# Reading a Binder Through Its Substitutions: A Three-Helix Minibinder on an Anti-Sigma Factor Antagonist

Our target is an anti-sigma factor antagonist from bacteria, possibly just one domain of the full protein. Proteins of this family bind anti-sigma factors and so help control which genes are transcribed. The binder is a small protein of 71 residues.

Target sequence: MKLNIKNEEGIVSITIEGNLVGSDNNELNTELQKIIDSGMVKLIVNMKNVAQLDSFALGILATSGSEIESRNGKLKFAELQPFVATLFKMMRMNDLFDIYDTYEEALDSFKK

Starting binder sequence: SELEELVEEVLNEEEDEEDTKAERRRKFLRRYAVLREVLRERGVYDGGYGSNESEAERFFDVQERRFERRQ

Predicted structure:
């Protein structure tokens, strides 16, 4: 699993390359915490290359999103594959977070 | 299959604003259990820690904070 992180005008985009299972979730958690601790509060997680994740990954994403919101920020998701979208729906992530079909839509939602 | 039916039930479950916290926790834990079965059937190794109960409770707490804000 690999994370590609970029910052465009205060919007941090994290593109995840690979599956979020097992010990790879520790790296995700660490990098999310670093971004949050640095004061970045507008985050997009692009999941176009994520075919699979486990229950621990969903918890990390939910908890990190809640922490960002407590700091008056927003965590948004983009480009969920069909299986991952089903997992998000099962755990009602759609009620917690804004989820976009494309990265560009997620990016535009922060530029209004 | 029985699992597919459970998944459809979870996906179609409506939120009941009159549920108590205990009822919401029970419904959440059921969804979490069905999720774990889906992952197991797909061959996802969900064994990074010996217990998922603390992660499930933390996840439930996130959803409860959203529910409380709607009050």
């Amino acid at each position: 699993m690999k994370l590609n992180i970029k910052n465009e005008e205060g919007i941090v985009s994290i593109t995840i390359e690979g599956n979020l299972v097992g010990s790879d979730n520790n790296e995700l958690n660490t990098e999310l915490q670093k971004i949050i601790d640095s004061g970045m509060v507008k985050l997009i997680v692009n999941m176009k290359n994520v075919a699979q994740l486990d229950s621990f990954a969903l918890g990390i994403l939910a908890t990190s999103g809640s922490e960002i919101e407590s700091r008056n920020g927003k965590l948004k998701f983009a480009e969920l594959q069909p299986f991952v979208a089903t997992l998000f729906k099962m755990m009602r992530m759609n009620d917690l977070f804004d989820i976009y079909d494309t990265y560009e839509e997620a990016l535009d939602s922060f530029k209004k | 299959s029985e699992l597919e039916e459970l998944v459809e039930e979870v996906l179609n479950e409506e939120e009941d604003e009159e549920d108590t916290k205990a009822e919401r926790r029970r419904k959440f834990l059921r969804r979490y259990a069905v999720l774990r079965e889906v992952l197991r059937e797909r061959g996802v190794y969900d064994g990074g820690y010996g217990s998922n109960e603390s992660e499930a409770e933390r996840f439930f707490d996130v959803q409860e904070r959203r529910f409380e804000r709607r009050q």

Let's look at the site first. Most of it is built from two stretches of the target, one running from S55 to E69 and the other from F83 to L96. Between them they offer a greasy surface: F56, L58, I60, A62, F83, L87, M90, M91, M93 and L96. Charged residues sit among and around these, with D54, E69 and D95 negative and K89 and R92 positive. Nearby loops add V21, G22, Q52 and L53.

The starting binder meets this surface with three helices. V7, V10 and L11 on helix 1 reach M90. Helix 2 lays F28, L35, V38 and L39 along the methionines, L58, L87 and F83. Helix 3 brings F59 and V62 to the area around A62. Polar residues work around them.

One caution covers everything that follows: both the structures and the verdicts on binding are computed from models of the two proteins together, and none of it is measured. Each variant is built on the current lead and compared with it.

## Y32S/Q63V

Relative to the current lead, Y32S/Q63V makes the binder a roughly equivalent binder of the target, by prediction. The lead therefore stays as it is.

In helix 2, Y32 hydrogen-bonds to the target's S55 and lies against S55 and M91. S32 keeps only a light touch on M91. In helix 3, Q63 bonds to the backbone of M91 and rests on L96, while V63 keeps just the L96 contact. Valine has no polar side-chain group, so that bond has to go. R69 also loses its salt bridge to the target's E69. The model gives up several polar contacts here at little apparent cost, and the contacts don't tell us why.

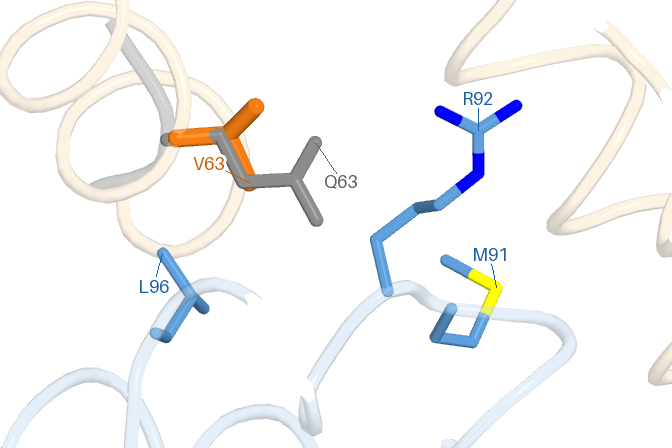
Close-up of Q63V, with the old side chain in gray, the new one in orange and target residues M91, R92 and L96 in blue. Throughout, dashed lines are the polar contacts of just the one model drawn; the description keeps to bonds found in a majority of the models.

## E13K/V62T

Binding of the binder after E13K/V62T is predicted to be far worse than that of the current lead. Neither substitution is kept.

E13 sits in a loop, where its side chain forms a salt bridge with the target's R92 and its backbone hydrogen-bonds to the same residue. K13 barely reaches R92. The likely problem is charge, since lysine brings a positive group up to a positive arginine. On helix 3, V62 touches A62, S66 and L96, and T62 keeps only A62. The two changes arrive together, so we can't divide the blame.

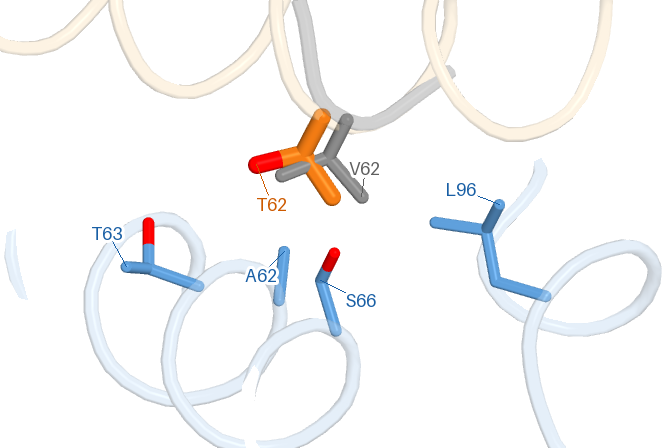
Close-up of V62T, with target residues A62, T63, S66 and L96.

## L35I/N52T

L35I/N52T appears detrimental to binding in the model, and the current lead holds its place.

L35 is in the middle of helix 2, touching S55, L58, L87, M90 and M91. I35 keeps all of those except S55. N52, at the start of helix 3, only grazes S55, and T52 has no steady contact at all. Elsewhere, R31 loses M91, L39 loses L87 and V62 loses L96. Isoleucine is as greasy as leucine but branches differently, so a poorer fit is a plausible inference. Still, N52T comes along with it, and its share is unknown.

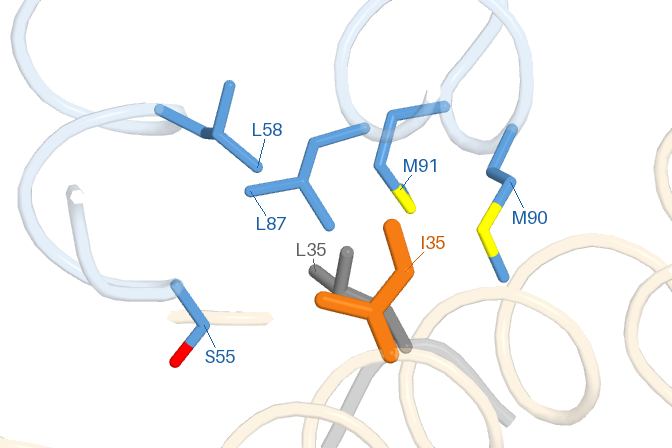
Close-up of L35I, with target residues S55, L58, L87, M90 and M91.

## E13A/V44I

Binding to the target after E13A/V44I is, tentatively, predicted to be unchanged. The lead carries on without these substitutions.

Here is position 13 again, this time with the charge simply removed. A13 loses the salt bridge to R92 but keeps the backbone hydrogen bond. V44, in the loop after helix 2, lies against Q52 and D54, and I44 does the same. The side-chain salt bridge looks dispensable in this setting, perhaps because the backbone bond still holds the loop near R92.

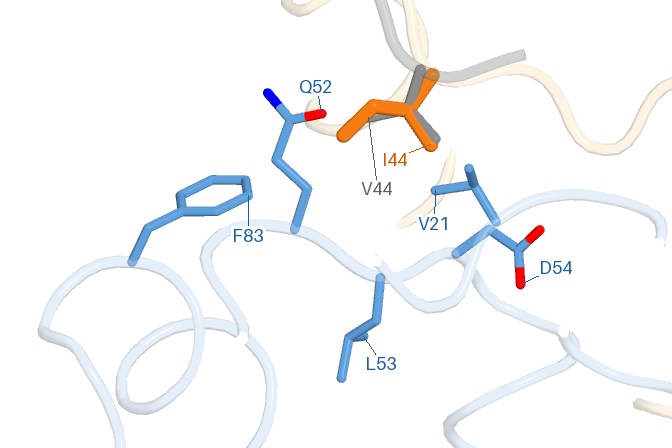
Close-up of V44I, with target residues V21, Q52, L53, D54 and F83.

## N52L/E57D

With N52L/E57D, the binder is expected to bind about as tightly as the current lead, which remains in place.

N52 only brushes S55, whereas L52 turns to the target's F56 and lies against it. That suits the chemistry, a greasy side chain meeting an aromatic ring. Y49, in the loop just before, also picks up G22. E57 has no steady contact with the target, and neither does D57. The added contacts bring no predicted gain here, and nothing in the model says why.

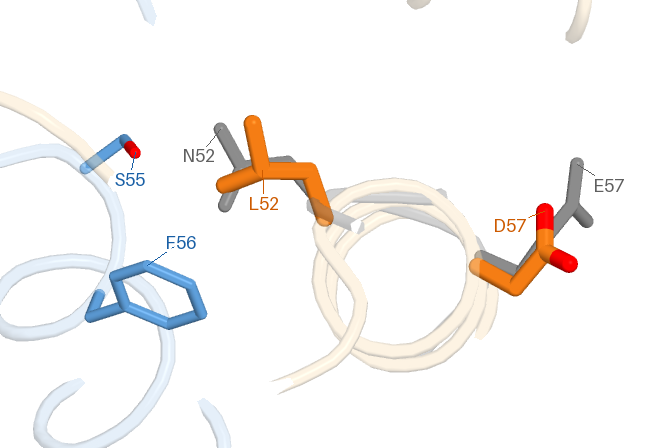
Close-up of N52L and E57D, with target residues S55 and F56.

## E13Q/Y45R

Upon E13Q/Y45R, the complex with the target is predicted to form about as readily as before. The current lead is unchanged.

Q13 is close to glutamate in size but carries no charge. As with A13, the salt bridge to R92 disappears and the backbone hydrogen bond stays. Y45, in the loop, barely meets D54, and R45 does no better. So a neutral residue at 13 again appears tolerable, which fits the idea that the backbone does the steadier work there.

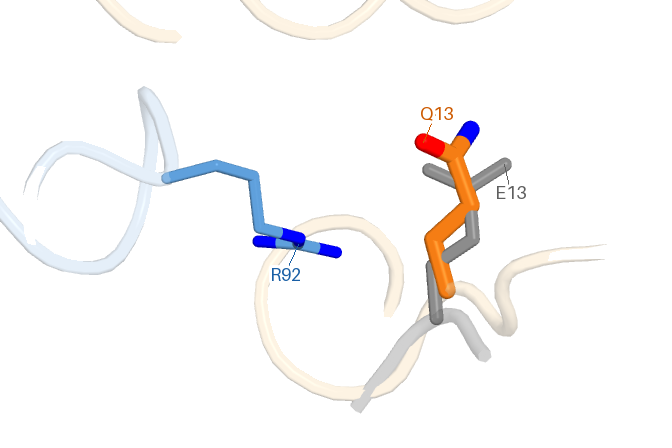
Close-up of E13Q, with target residue R92.

## E13W/V44Y

Relative to the current lead, E13W/V44Y makes the binder a poorer binder of the target, by prediction. We go back to E13 and V44.

W13 keeps the backbone bond to R92 and loses the salt bridge, just as A13 and Q13 do. What differs is bulk, and one reasonable guess is that large aromatics crowd these loops. V44 lies against Q52 and D54; Y44 keeps Q52 and trades D54 for V21. D46 gains contact with D54, while L39 loses L87. Which of the two aromatics matters more, this variant can't say.

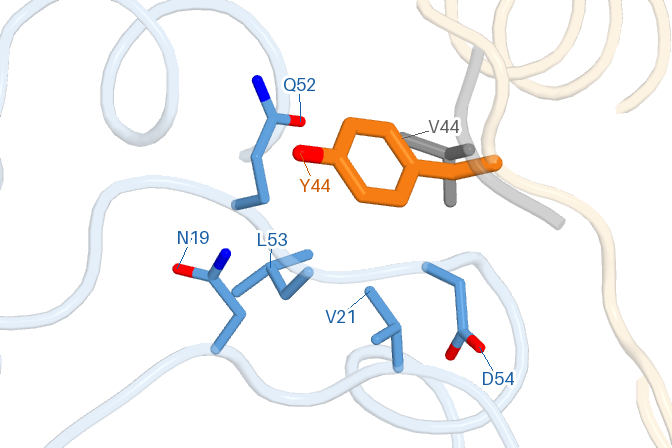
Close-up of V44Y, with target residues N19, V21, Q52, L53 and D54.

## L35V/R42A/E55D/R65K

Binding of the binder after L35V/R42A/E55D/R65K is predicted to be on par with that of the current lead. None of the four is carried forward.

V35 is smaller than L35 and keeps M90 and M91 but gives up S55, L58 and L87. Near the end of helix 2, R42 touches Q52 and F83, and A42 keeps F83. On helix 3, D55 stays against F56 as E55 does, while K65 loses R65's hydrogen bond to S66 and only grazes it. R31 also loses M91. Contacts drop and the prediction holds steady, a result the contacts leave unexplained.

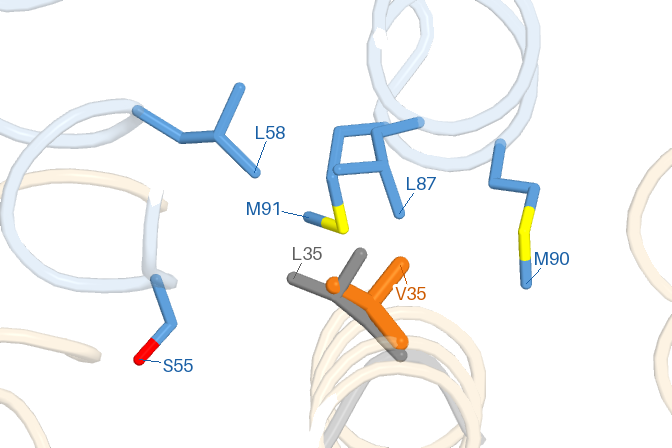
Close-up of L35V, with target residues S55, L58, L87, M90 and M91.

## E14I/R31E/F59A/R65H

E14I/R31E/F59A/R65H appears severely detrimental to binding in the model. The lead stays put.

This time the model finds no placement of the binder it can trust, so there are no new contacts to read. We can only look at what was there. F59, on helix 3, sits among L58, G59, A62, M91 and M93. R31, on helix 2, lies against M91 and R92, R65 hydrogen-bonds to S66, and E14 has no steady contact. Alanine is far smaller than phenylalanine, so losing that greasy bulk is a likely contributor, though four changes at once prove nothing about any one of them.

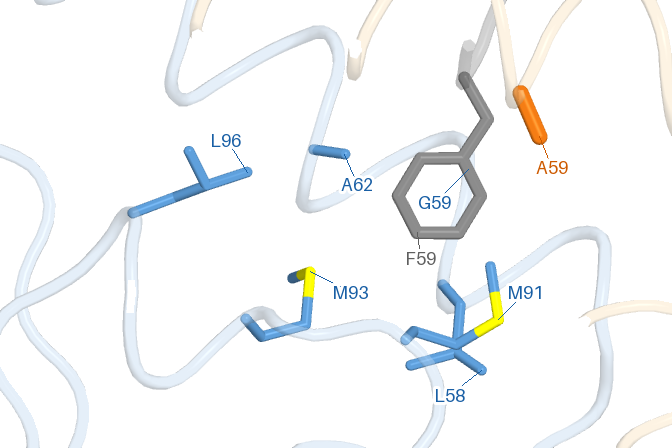
Close-up of F59A, with target residues L58, G59, A62, M91, M93 and L96.

## V7T/E15D/R31Y/R65Y

Binding to the target after V7T/E15D/R31Y/R65Y is, tentatively, predicted to be greatly reduced. All four are dropped.

Again the binder has no reliable predicted position. Before the change, V7 on helix 1 rests on M90, R31 lies against M91 and R92, and R65 bonds to S66. E15, in the loop, sits near the like-charged D95, and aspartate would keep that same charge. Threonine is more polar than valine, which may suit M90 less well. That is only one candidate among four.

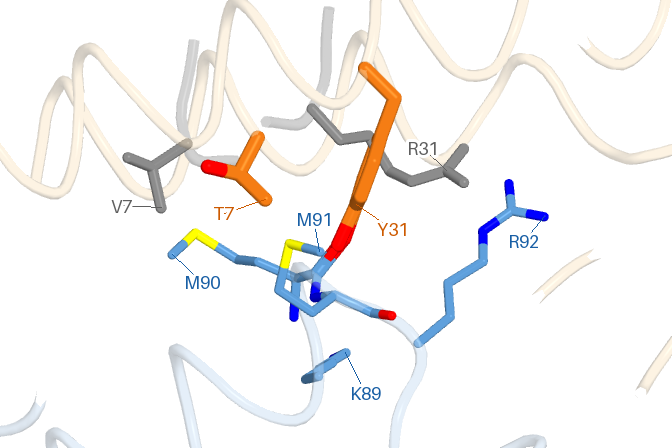
Close-up of R31Y and V7T, with target residues K89, M90, M91 and R92.

## L39V/V62I

With L39V/V62I, the binder is expected to bind about as tightly as the current lead, which is retained.

L39, on helix 2, touches D54, S55 and L87; V39 keeps D54 and L87. On helix 3, I62 holds A62, S66 and L96 and adds T63, as a slightly larger greasy side chain might. Around them, R36 gains S55, V44 gains V21 and D46 gains D54, while R31 loses M91 and L35 loses M90. Gains and losses may roughly cancel.

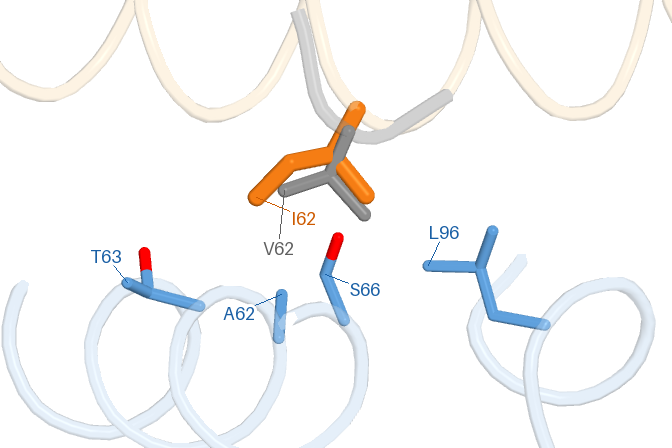
Close-up of V62I, with target residues A62, T63, S66 and L96.

## V34I/R42N

Upon V34I/R42N, the complex with the target is predicted to form about as readily. The lead doesn't move.

V34, on helix 2, rests on M90, and so does I34: one greasy side chain stands in for another. N42 keeps R42's contact with F83 and loses Q52, just as A42 does. With such small changes at the interface, a level result is no surprise.

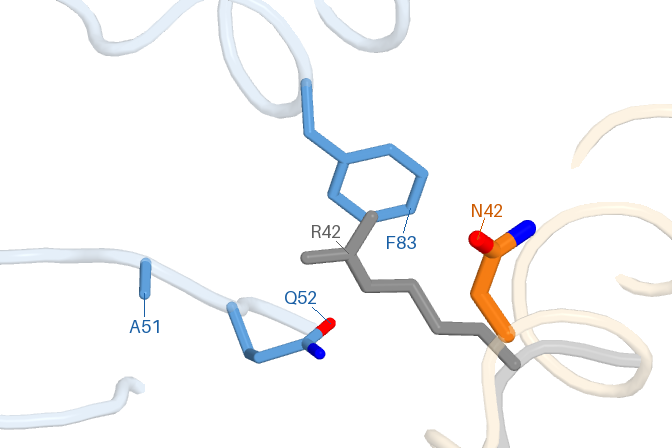
Close-up of R42N, with target residues A51, Q52 and F83.

## L11Y/Y32W/L35M/V62L

Relative to the current lead, L11Y/Y32W/L35M/V62L makes the binder a poorer binder of the target, by prediction. The lead keeps its original residues.

Y11 shifts from K89 and M90 to T86 and K89. W32 still touches S55 and M91 but lacks Y32's hydrogen bond to S55. M35 keeps S55, L58 and M91 and loses L87 and M90. L62 holds only A62. V7 loses M90 too, although R31 gains a hydrogen bond to that residue's backbone. The common thread may be weaker greasy contact around M90, but the four substitutions can't be told apart.

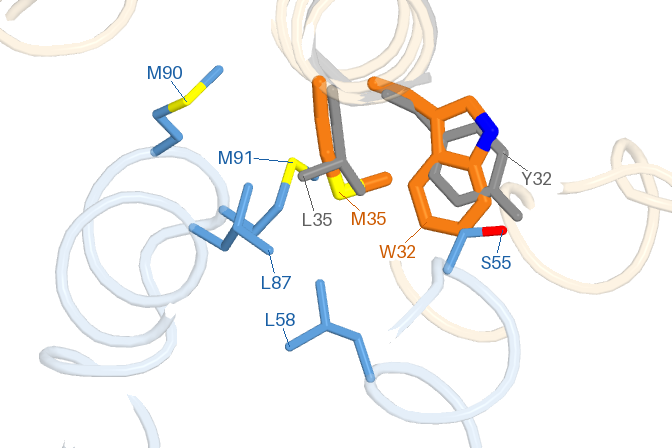
Close-up of L35M and Y32W, with target residues S55, L58, L87, M90 and M91.

## Q63H/R66N

Binding of the binder after Q63H/R66N is predicted to be better than that of the current lead. Both substitutions are adopted, and this variant becomes the new lead.

Both residues are on helix 3. H63 keeps Q63's hydrogen bond to the backbone of M91 and its contact with L96, and adds R92. N66 keeps R66's bond to the backbone of D95 and its contact with L96, using a shorter, uncharged side chain. The extra contact with R92 may help, but the visible change is small and the pair is never separated.

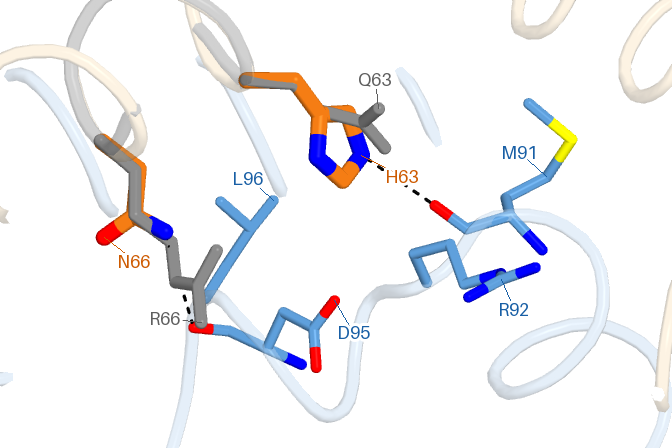
Close-up of Q63H and R66N, with target residues M91, R92, D95 and L96.

## R58N/R69D

R58N/R69D appears inconsequential for binding, according to the prediction. The new lead stands.

R69, near the end of helix 3, forms a salt bridge with the target's E69. D69 reverses the charge and has no steady contact. R58 barely touches T63, and N58 loses even that. Two negative groups should not attract each other, yet the prediction hardly moves, so this salt bridge seems to contribute little, perhaps because it lies at the edge of the contact area.

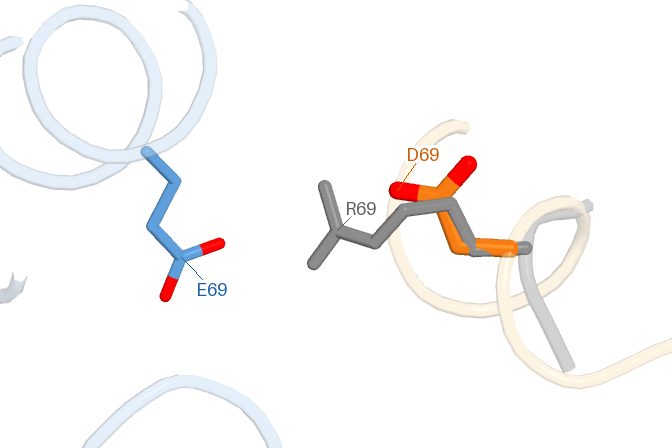
Close-up of R69D, with target residue E69.

## D46E/N52L/E55M/R65K

Binding to the target after D46E/N52L/E55M/R65K is, tentatively, predicted to be improved. All four are carried forward in a new lead.

In the loop, D46 hydrogen-bonds to S55, both side chain and backbone. E46 keeps those bonds and adds contact with D54, despite the like charge. On helix 3, L52 now lies against F56, and M55 extends E55's contact with F56 to G59 and I60. Y49 gains hydrogen bonds to N25, D54 and the backbone of G22. In exchange, K65 gives up R65's bonds to S66. More greasy contact around F56 is a sensible explanation, but the credit belongs to the group.

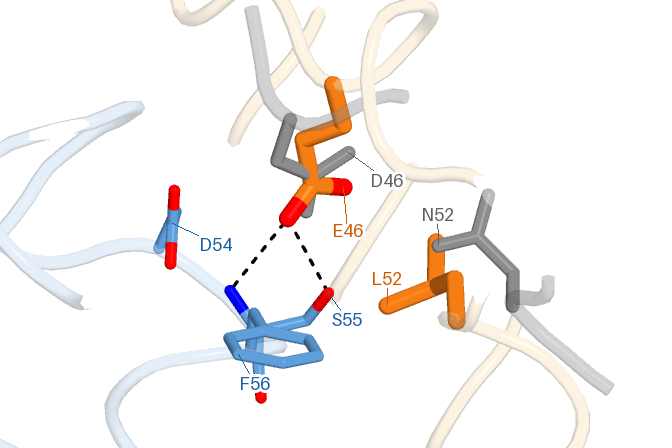
Close-up of D46E and N52L, with target residues D54, S55 and F56.

## V10R/L11F/L39V/R42K

With V10R/L11F/L39V/R42K, the binder is expected to bind far less tightly. We return to the current lead.

The model offers no dependable pose. In the lead, V10 on helix 1 rests on M90 and its backbone hydrogen-bonds to R92; L11 touches K89 and M90; L39 touches D54 and S55; and R42 touches F83. V10R puts a positive charge where a greasy side chain meets M90, with R92 close by, and that is a plausible source of trouble. The other three changes remain possible contributors.

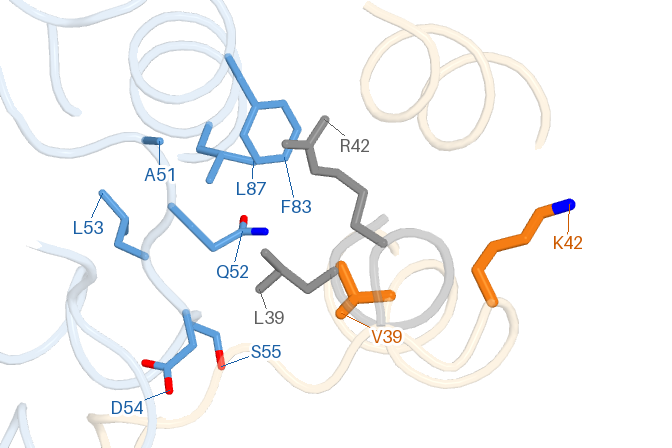
Close-up of L39V and R42K, the variant laid onto the earlier design's pose, with target residues A51, Q52, L53, D54, S55, F83 and L87.

## E15V/R31P/F59Y/K65M

Upon E15V/R31P/F59Y/K65M, the complex with the target is predicted to form far less readily. None of these is kept.

Once more, no believable arrangement emerges. E15 has no steady contact in the lead and K65 only grazes S66. R31 lies against M91 and R92, and F59 is still surrounded by L58, G59, A62, M91 and M93. Proline tends to break helices, and position 31 is within helix 2, so R31P is a strong suspect. F59Y, which adds a polar group among greasy neighbors, can't be cleared either.

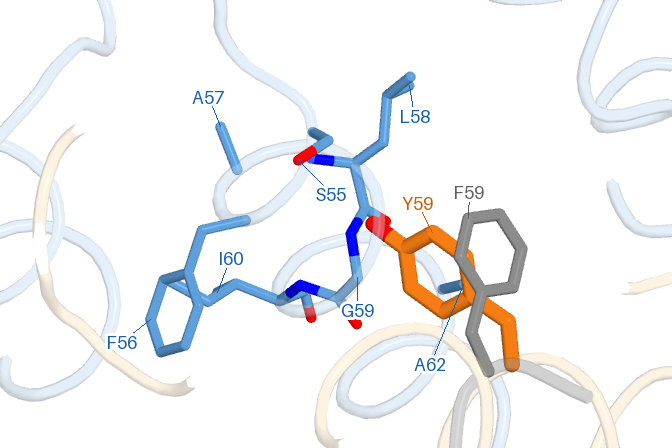
Close-up of F59Y, the variant laid onto the earlier design's pose, with target residues S55, F56, A57, L58, G59, I60 and A62.

## L11F/R31E/L39E/S51M

Relative to the current lead, L11F/R31E/L39E/S51M makes the binder a far poorer binder of the target, by prediction. The lead is untouched.

Here we do have contacts to read, and many look attractive. E31 forms a salt bridge with R92. E39 keeps D54 and S55 and adds hydrogen bonds to S55. F11 gives up K89 but holds M90 and adds M91, and M51 barely touches F56, as S51 does. Against that, V10 and V34 both lose M90. New polar bonds apparently don't make up for lost greasy contact, though that is an inference from a mixed set.

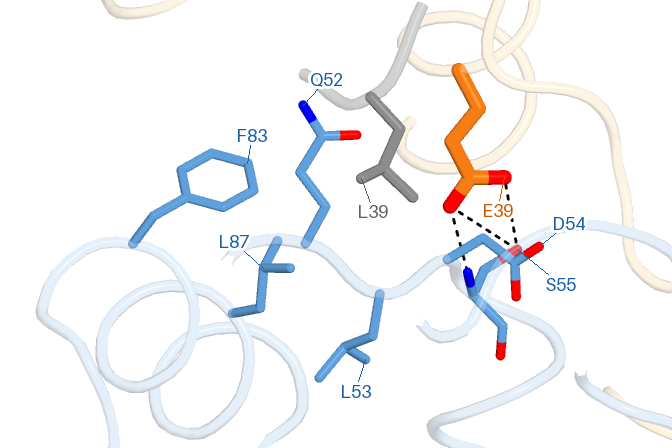
Close-up of L39E, with target residues Q52, L53, D54, S55, F83 and L87.

## The finished design

The best design overall is the lead we are left with: the starting binder plus Q63H/R66N and D46E/N52L/E55M/R65K. It is predicted to bind far better than the start, and its modeled interface is a confident one. Whether it binds in reality remains unknown.

Final binder sequence: SELEELVEEVLNEEEDEEDTKAERRRKFLRRYAVLREVLRERGVYEGGYGSLESMAERFFDVHEKNFERRQ

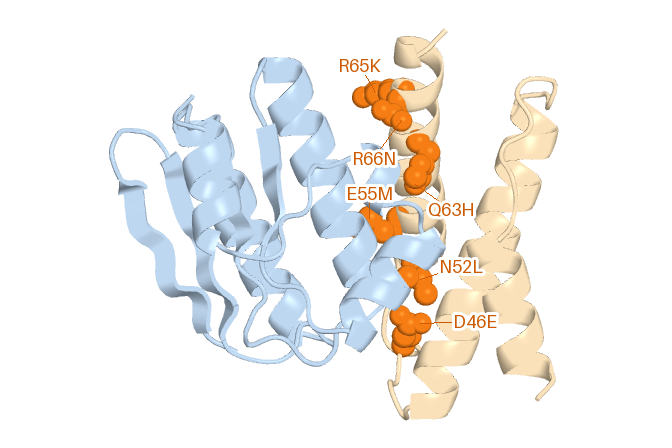
The whole final complex, with the target in pale blue, the binder in pale orange and the side chains that differ from the start as orange spheres.

## What this target wants from a binder

The predictions favor a greasy core. The binder's V7, V10, L11, V34, L35 and V38 gather around the target's M90, and F59 and V62 cover the patch from L58 to L96. Aliphatic side chains suit the first group, a large aromatic suits position 59, and a mid-sized aliphatic suits 62. Some swaps within the greasy class pass, such as V34I, and L35V and V62I in company. Others, such as L35I and L35M, arrive with worse predictions, so shape may count too. Polar or charged replacements in this core are best avoided, though each one tried comes with partners.

Around the target's F56, the predictions favor greasy residues at 52 and 55, with a glutamate at 46 to bond with S55. N52L alongside E57D changes little, so the benefit may depend on the combination. On helix 3, histidine at 63 and asparagine at 66 do well as a pair.

Near the target's R92, the backbone contact at position 13 seems to matter more than the side chain. Small neutral residues are tolerated there, while lysine and tryptophan both appear in weaker variants. Position 31 deserves caution: glutamate, tyrosine and proline all appear only in variants with far worse predictions, never alone.

Finally, a salt bridge on its own is a poor guide. Losing the one at 69 costs little in the model, and gaining one at 31 doesn't rescue its variant. The predictions favor securing the greasy contacts first and then adding polar ones that leave them intact.